# Editing an antibody against the mannitol EIIA domain

The target is the EIIA type-2 domain of the Escherichia coli PTS system mannitol-specific EIICBA component.

Target sequence (residues unprefixed): FKLGAENIFLGRKAATKEEAIRFAGEQLVKGGYVEPEYVQAMLDREKLTPTYLGESIAVPHGTVEAKDRVLKTGVVFCQYPEGVRFGEEEDDIARLVIGIAARNNEHIQVITSLTNALDDESVIERLAHTTSVDEVLELLAGR

Starting antibody Fv (heavy chain H:, light chain L:, each numbered sequentially): VH: QVQLVQSGAEVKKPGASVKVSCKAFGYKFIKYDIHWVRQAPGQGLEWVGWINPRKDKTNYAQKFQGRVTMTRDTSISTAYMELSRLRSDDTAVYYCARSIRISFILLIWGQGTMVTVSS VL: DIQMTQSPSSVSASVGDRVTIACRASESILGELNWYQQRPGKAPQLLIYAADDLYSGVPSRFSGSGSGTDFTLTINSLQPEDFATYYCQQDYRYPATFGGGTKLEIK

The predicted pose of the binder on its target:
Amino acid sequence: FKLGAENIFLGRKAATKEEAIRFAGEQLVKGGYVEPEYVQAMLDREKLTPTYLGESIAVPHGTVEAKDRVLKTGVVFCQYPEGVRFGEEEDDIARLVIGIAARNNEHIQVITSLTNALDDESVIERLAHTTSVDEVLELLAGR
Amino acid sequence: QVQLVQSGAEVKKPGASVKVSCKAFGYKFIKYDIHWVRQAPGQGLEWVGWINPRKDKTNYAQKFQGRVTMTRDTSISTAYMELSRLRSDDTAVYYCARSIRISFILLIWGQGTMVTVSS
Amino acid sequence: DIQMTQSPSSVSASVGDRVTIACRASESILGELNWYQQRPGKAPQLLIYAADDLYSGVPSRFSGSGSGTDFTLTINSLQPEDFATYYCQQDYRYPATFGGGTKLEIK
């Protein structure tokens, strides 16, 4: 996948995961990745099972029925330094909320790529606290 | 290369236990879930359960509750399935398979371990 | 548990034929259905996920359709390598359950 500076949002706060998911969905709409109905589809998908991957990372995305609402593949990177609860356990706290829109056969590949790119705990800590969009781009480039 | 490699075939008597291993290569073991699926000779696929290696959390199919234990050793990237009080109808190939944590899509499968239970 | 029923249990067909395999869930699973192909002596391999999304490298002669409770896998213009057993699996809730399989045999 690719990520541009226009899709990186640092220093966010949210009281609930629904708030964080709605923000990510709204940025996907504004970026032309999805139609507005996709925001509710992201909220609906989260009700089925949490999209918390562990290690401070959540990957909200829409239900399968909403795939026709995806106009182009993209992600939005949203940083919550103070965390947002995304899972059922007390320590299931996301500091990186990465909203996903995926067209065609890319869905599994995008999530797998994110899982692999974010497998270093020290990288995750830098991403959770950085104030630099350029640092996010550099760390996620994998160079 | 991403792969799952299982322990070798086992022959057991009824009433015994078997422990099958599944070693992960080429990826961060704790980032993904491991499922166990079995297939009796000439039969279909039957889900046994899964383990979240990071949390050491498990979920077993009702049929196997009380007889199956799934564990892991994160230091050697290995998952285990132990099935106790074996019966002849436990004879099957046992597969481990990996999924991303938020779905049950099984992309990477081990080669399978034949467990034969005979008197 | 969500019961997955496949039909038919076996199909005999010739190279070049079109084959359709059905899978029915005991309750709605929306579009959360996966199809696997298993060749003799091999582990299953993912073919289709989310009812109709072809996995990477799967030939376009395979297609999936359906939502709710009724799903189909269609193979257009069968090739020799397509003779295998096909399983559906729901990905909607625990426990993930498989259909009983459909064996596709050469006529």
């Amino acid at each position: 996948f690719k990520l541009g500076a226009e899709n990186i949002f640092l220093g966010r706060k949210a009281a609930t995961k629904e708030e964080a998911i709605r923000f990510a969905g709204e940025q996907l709409v504004k970026g032309g990745y999805v139609e507005p109905e996709y925001v509710q589809a992201m909220l609906d998908r989260e009700k089925l099972t949490p999209t918390y991957l562990g290690e401070s990372i959540a990957v909200p995305h829409g239900t399968v029925e909403a795939k026709d609402r995806v106009l182009k593949t993209g992600v939005v990177f949203c940083q919550y330094p103070e965390g947002v609860r995304f899972g059922e356990e007390e320590d299931d706290i996301a500091r990186l909320v990465i909203g996903i829109a995926a067209r065609n056969n890319e869905h599994i590949q995008v999530i797998t790529s994110l899982t692999n790119a974010l497998d270093d705990e020290s990288v995750i800590e830098r991403l959770a606290h950085t104030t630099s969009v350029d640092e996010v781009l550099e760390l996620l480039a994998g160079r | 290369q991403v792969q799952l490699v299982q322990s070798g075939a086992e022959v057991k008597k009824p009433g015994a236990s078997v422990k099958v291993s599944c070693k992960a290569f080429g990826y961060k073991f704790i980032k993904y879930d491991i499922h166990w699926v079995r297939q009796a000779p000439g039969q279909g696929l039957e889900w046994v359960g899964w383990i979240n290696p990071r949390k050491d959390k498990t979920n077993y199919a009702q049929k196997f509750q009380g007889r199956v234990t799934m564990t892991r050793d994160t230091s050697i990237s290995t998952a285990y399935m132990e099935l106790s009080r074996l019966r002849s109808d436990d004879t099957a190939v046992y597969y481990c398979a990996r999924s991303i944590r938020i779905s049950f899509i099984l992309l990477i499968w081990g080669q399978g371990t034949m467990v034969t239970v005979s008197s | 548990d969500i019961q997955m029923t496949q039909s038919p249990s076996s199909v005999s067909a010739s190279v070049g034929d079109r084959v359709t395999i059905a899978c029915r869930a005991s309750e709605s699973i929306l579009g959360e259905l996966n199809w696997y192909q298993q060749r003799p002596g091999k582990a299953p391999q993912l073919l289709i996920y989310a009812a109709d999304d072809l996995y990477s490298g799967v030939p376009s002669r395979f297609s999936g359709s359906g939502s709710g409770t009724d799903f189909t896998l269609t193979i257009n213009s069968l090739q020799p390598e397509d003779f295998a057993t096909y399983y559906c699996q729901q990905d909607y809730r625990y426990p993930a359950t498989f259909g009983g399989g459909t064996k596709l045999e050469i006529k």

All structures and binding effects here are computed predictions, not laboratory measurements.

## Step 1: L:p.Tyr49Trp

Problem: Framework residue L:Tyr49 touches Asn105 and Ile108 and hydrogen-bonds to Asn105's backbone. Does tryptophan improve binding, or is it a liability?

Solution: Neither; it is predicted to be neutral, so the starting design remains the incumbent. Added packing against His107 may offset the lost hydrogen bond.

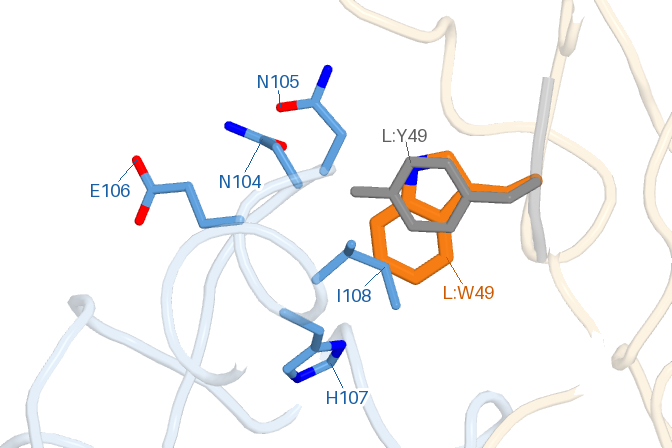
L:p.Tyr49Trp near Asn105, His107 and Ile108, with the old side chain gray, the new orange and the target blue. In every panel, a dashed line is a polar contact in that particular model; the text counts only contacts that most of the models share.

## Step 2: H:p.Ile102Leu, L:p.Tyr49Ser

Problem: In CDR-H3, H:Ile102 touches Thr51 and Leu53, and its backbone bonds to Arg45. L:Tyr49 lies against Asn105 and Ile108. What outcome is expected?

Solution: Probably slightly diminished binding. Leucine keeps its contacts, while serine bonds to Asn105 but loses the ring's packing, the likelier cost.

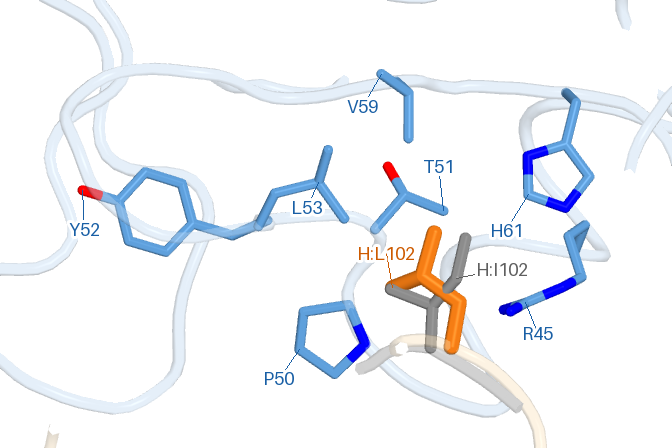
H:p.Ile102Leu near Arg45, Thr51 and Leu53.

## Step 3: H:p.Ile102Val

Problem: Would shortening H:Ile102, beside Thr51 and Leu53, disrupt binding?

Solution: No, modelled binding looks undisturbed, and the incumbent stays. Valine trades Leu53 for Ile111, apparently an even hydrophobic exchange.

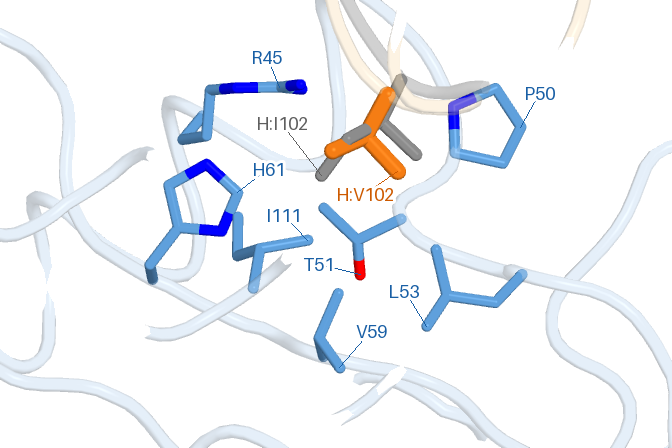
H:p.Ile102Val near Thr51, Leu53 and Ile111.

## Step 4: H:p.Ile102Leu, L:p.Leu54Thr

Problem: H:Ile102 meets Arg45, Thr51 and Leu53; in CDR-L2, L:Leu54's backbone bonds to Asn105. If the incumbent acquires both edits, where does binding move?

Solution: Probably nowhere; the prediction stays flat, and neither is kept. Both positions retain their contacts, plausibly because leucine resembles isoleucine and backbone bonds need no particular side chain.

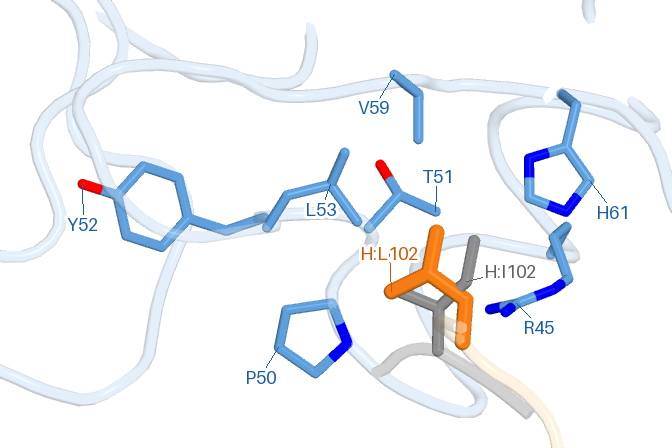
H:p.Ile102Leu beside Arg45, Thr51 and Leu53.

## Step 5: H:p.Lys28Glu, H:p.Arg54Asn

Problem: H:Lys28 (CDR-H1) touches Asp119, and H:Arg54 (CDR-H2) forms a salt bridge with Glu55. Predict the shift in affinity.

Solution: Downward; predicted affinity drops sharply, with no reliable pose. Removing two positive charges and adding a negative one probably suits this acidic surface poorly.

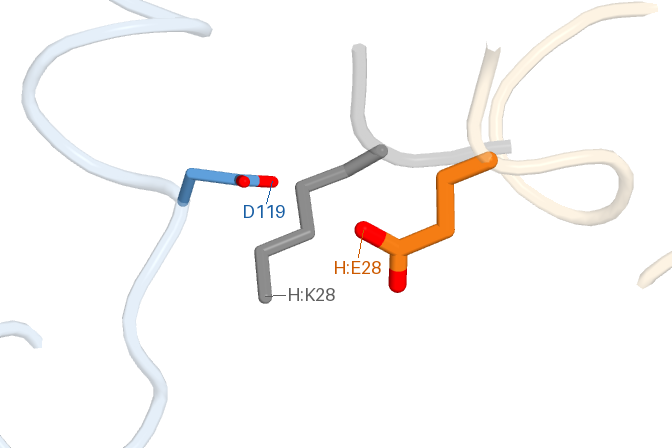
H:p.Lys28Glu near Asp119.

## Step 6: H:p.Ile30Arg, H:p.Lys57Arg, L:p.Tyr92His

Problem: H:Ile30 (CDR-H1) grazes Glu55, H:Lys57 (CDR-H2) pairs with Glu89, and L:Tyr92 (CDR-L3) rests on Leu48. Is binding preserved, improved or reduced?

Solution: Greatly reduced, in the prediction. The complex is too uncertain to reveal a cause or single out an edit.

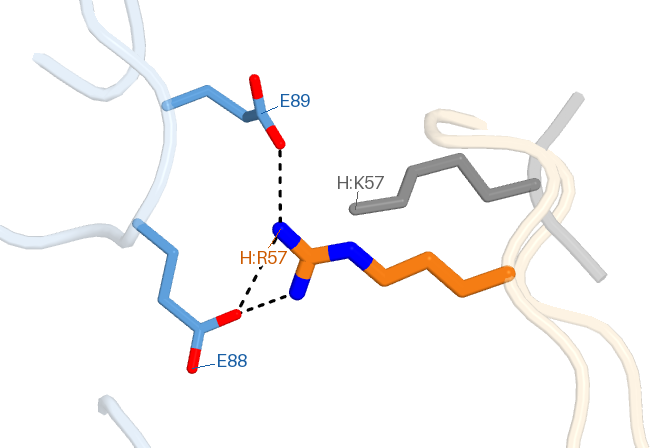
H:p.Lys57Arg near Glu88 and Glu89.

## Step 7: H:p.Lys31Tyr

Problem: H:Lys31 (CDR-H1) salt-bridges Glu55, touches Thr115 and Asp119, and bonds to Leu118's backbone. Is tyrosine an improvement or a liability?

Solution: A predicted liability, leaving the binder's placement uncertain. An uncharged ring cannot replace the salt bridge, which may explain the loss.

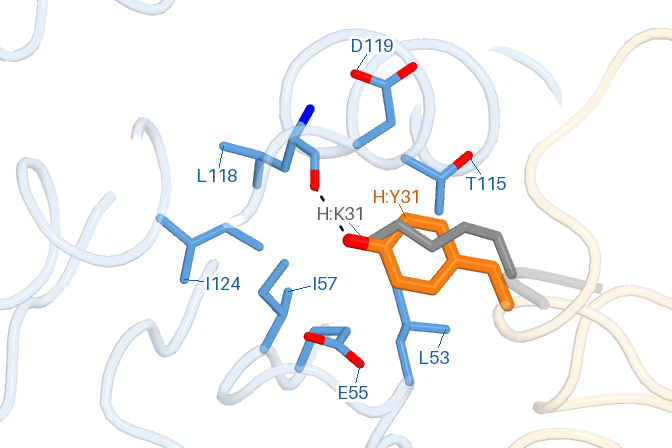
H:p.Lys31Tyr near Glu55, Thr115, Leu118 and Asp119.

## Step 8: H:p.Arg101Lys, H:p.Ile102Val

Problem: H:Arg101 (CDR-H3) lies against Leu53 and bonds to its backbone; H:Ile102 meets Arg45, Thr51 and Leu53. What outcome is expected?

Solution: Probably much weaker binding, with no dependable pose. Valine alone is neutral, so suspicion falls on lysine, which lacks arginine's broad hydrogen-bonding group.

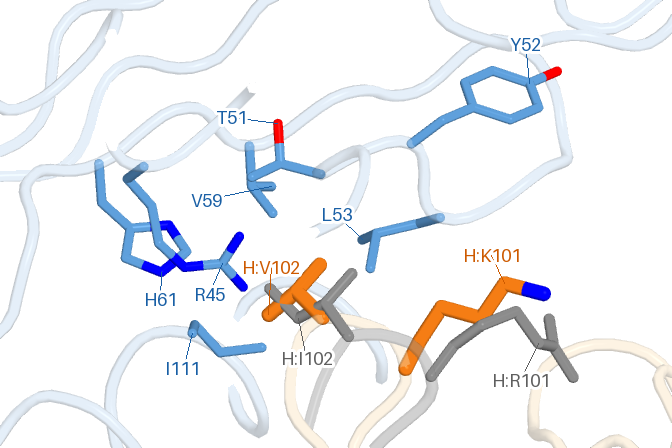
H:p.Arg101Lys and H:p.Ile102Val near Arg45, Thr51 and Leu53.

## Step 9: L:p.Leu54Ser

Problem: L:Leu54 bonds to Asn105 through its backbone. Would serine disrupt binding?

Solution: No, computed binding holds steady, and the incumbent stays. As with threonine, the bond survives, suggesting this side chain matters little.

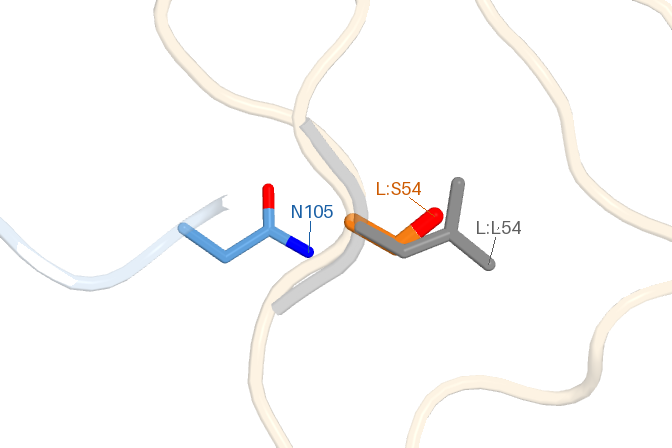
L:p.Leu54Ser near Asn105.

## Step 10: H:p.Ile30Tyr, H:p.Ile102Asn, L:p.Tyr49Leu

Problem: H:Ile30 hardly reaches Glu55, H:Ile102 meets Arg45, Thr51 and Leu53, and L:Tyr49 contacts Asn105 and Ile108. With all three edits, where would binding move?

Solution: Upward, the prediction says, making this the incumbent. H:Tyr30 presses against Glu55 and bonds to Asp119's backbone. H:Asn102 swaps the old contacts for a bond to Tyr52's backbone, and L:Leu49 keeps the packing without the hydrogen bond. Tyrosine's reach may help, but no edit is isolated.

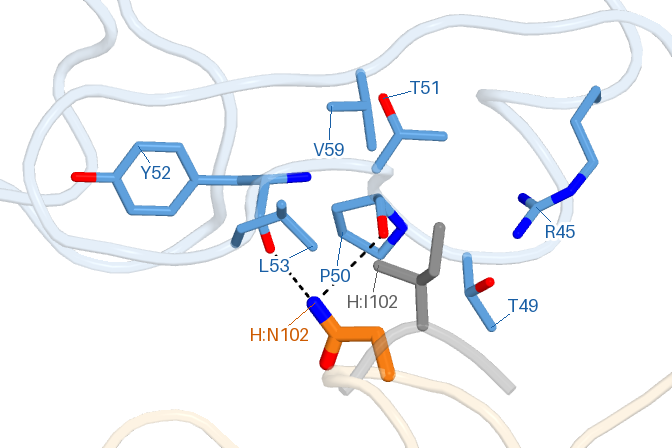
H:p.Ile102Asn near Arg45, Thr51 and Tyr52.

## Step 11: H:p.Lys28Arg, L:p.Tyr92Leu

Problem: H:Lys28 touches Asp119, and L:Tyr92 touches Leu48. Predict which way affinity shifts.

Solution: Neither way; modelled affinity is about unchanged, and neither edit is kept. Arginine gains a salt bridge to Asp119 and leucine still meets Leu48, so retaining charge and packing seems sufficient.

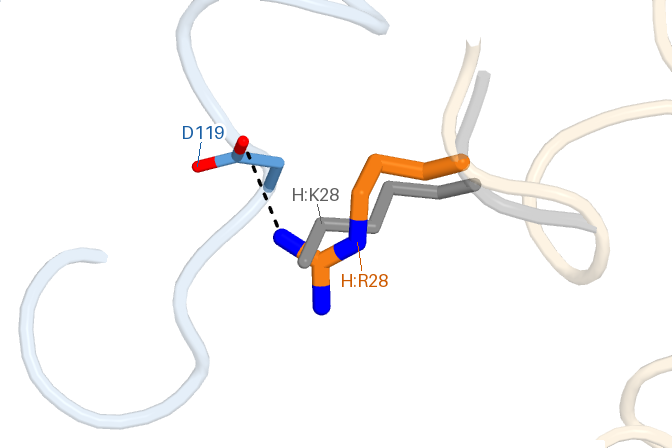
H:p.Lys28Arg near Asp119.

## Step 12: H:p.Asn102Val, H:p.Ile105Val

Problem: In CDR-H3, H:Asn102 bonds to Tyr52's backbone and H:Ile105 rests against Ile108. Is binding preserved, improved or reduced?

Solution: Slightly improved in the prediction, and both edits carry forward. H:Val102 restores the backbone bond to Arg45 and touches Thr51, Leu53 and Ile111, while H:Val105 keeps Ile108. This largely nonpolar patch may prefer valine to asparagine, though either edit could contribute.

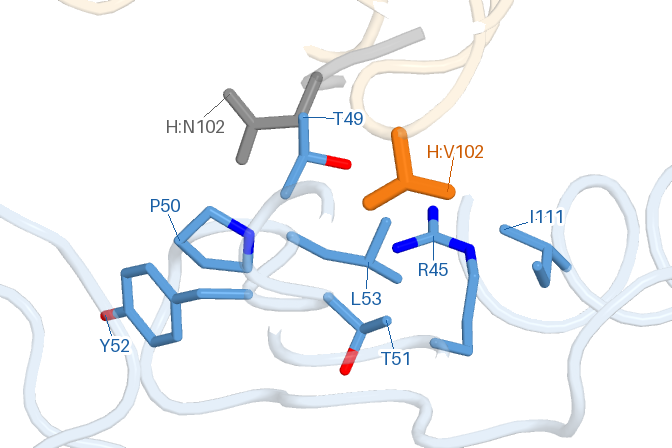
H:p.Asn102Val near Arg45, Thr51, Leu53 and Ile111.

## Step 13: H:p.Ile100Tyr, L:p.Gly31Arg

Problem: H:Ile100 (CDR-H3) sits against Ile108 and Ile111 on a target helix; the backbone of L:Gly31 (CDR-L1) bonds to Glu65. Do these edits help or hinder?

Solution: They are a large predicted liability. Either bulkier residue might crowd the interface, but no trustworthy pose confirms this.

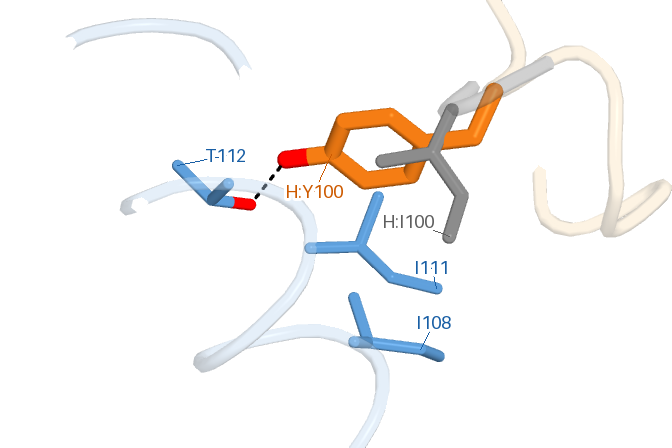
H:p.Ile100Tyr near Ile108, Ile111 and Thr112.

## Step 14: L:p.Asp52Phe

Problem: L:Asp52 (CDR-L2) forms a salt bridge with Lys67. What is expected from phenylalanine?

Solution: Predicted binding diminishes. The ring lies against Lys67, but packing apparently cannot replace the charge pair.

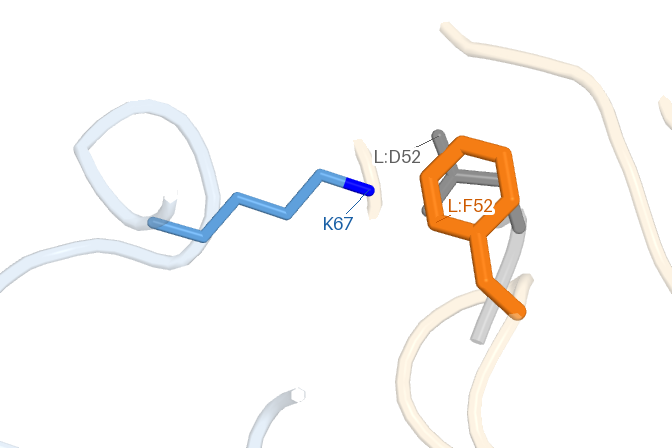
L:p.Asp52Phe near Lys67.

## Step 15: H:p.Lys28His, H:p.Tyr32Leu, L:p.Leu30His

Problem: H:Lys28 touches Asp119, H:Tyr32 (CDR-H1) touches Thr115 and bonds to Asn116, and L:Leu30 (CDR-L1) meets Glu65. Would these edits disrupt binding?

Solution: Yes, severe disruption is predicted, and no clear pose emerges. Losing lysine's charge or tyrosine's hydroxyl could matter, but the three effects cannot be separated.

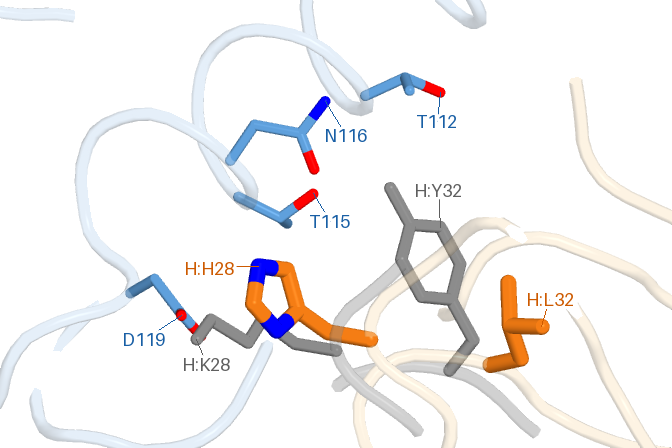
H:p.Lys28His and H:p.Tyr32Leu near Thr115, Asn116 and Asp119.

## Step 16: H:p.Arg54Lys, L:p.Ala50Leu, L:p.Asp53Tyr

Problem: H:Arg54 pairs with Glu55; in CDR-L2, L:Ala50 touches Val64 and L:Asp53 pairs with Lys67. If the incumbent acquires these edits, where does binding move?

Solution: Predicted binding stays flat, and none is kept. Both salt bridges go, but L:Leu50 adds contact with Asn105, L:Tyr53 touches Asn104 and bonds to Glu106, and H:Arg101 now pairs with Glu55. These gains may balance the losses.

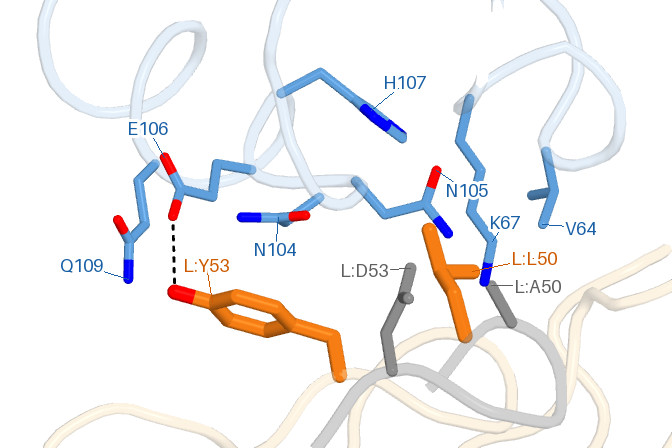
L:p.Ala50Leu and L:p.Asp53Tyr near Val64, Lys67, Asn105 and Glu106.

## Step 17: L:p.Glu32Tyr

Problem: L:Glu32 (CDR-L1) touches Val64. Predict how tyrosine shifts affinity.

Solution: Upward; predicted affinity rises, and the edit is kept. Tyrosine contacts both Leu48 and Val64 and bonds to Val64's backbone. A ring probably suits these nonpolar neighbours better, and removing a negative charge near Glu65 may also help.

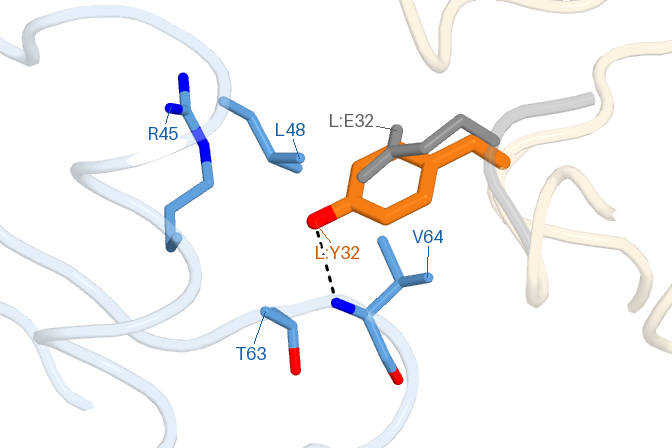
L:p.Glu32Tyr near Leu48 and Val64.

## What this target wants

The best design carries H:p.Ile30Tyr, H:p.Ile102Val, H:p.Ile105Val, L:p.Glu32Tyr and L:p.Tyr49Leu. Its interface is confidently modelled, and it is predicted to bind far better than the start.

Final sequence: VH: QVQLVQSGAEVKKPGASVKVSCKAFGYKFYKYDIHWVRQAPGQGLEWVGWINPRKDKTNYAQKFQGRVTMTRDTSISTAYMELSRLRSDDTAVYYCARSIRVSFVLLIWGQGTMVTVSS VL: DIQMTQSPSSVSASVGDRVTIACRASESILGYLNWYQQRPGKAPQLLILAADDLYSGVPSRFSGSGSGTDFTLTINSLQPEDFATYYCQQDYRYPATFGGGTKLEIK

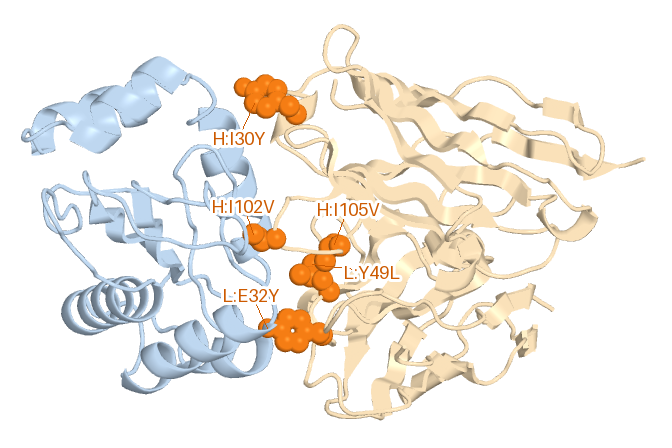
The final complex, with the target pale blue, the binder pale orange and the changed side chains as orange spheres.

The predictions favor positive heavy-chain residues facing the target's acidic loops: H:Lys28 at Asp119, H:Lys31 and H:Arg54 at Glu55, H:Lys55 at Glu89, Asp91 and Asp92, and H:Lys57 at Glu89. The target's Lys67 calls for the opposite charge, particularly L:Asp52.

In CDR-H3, they favor keeping H:Arg101 at Leu53, with aliphatic H:Ile100, H:Val102 and H:Val105 covering Leu53, Ile108 and Ile111. Tyrosine suits sites offering both packing and a hydrogen bond, most clearly L:Tyr32 and probably H:Tyr32. Support for H:Tyr30 and L:Leu49 comes only from a combined edit.

They disfavor replacing H:Lys31 or L:Asp52 with the aromatic residues tried. Less certainly, because the edits come in groups, they argue against stripping positive charge from the heavy-chain loops, shrinking L:Tyr49 to serine, or enlarging H:Ile100 and L:Gly31 together.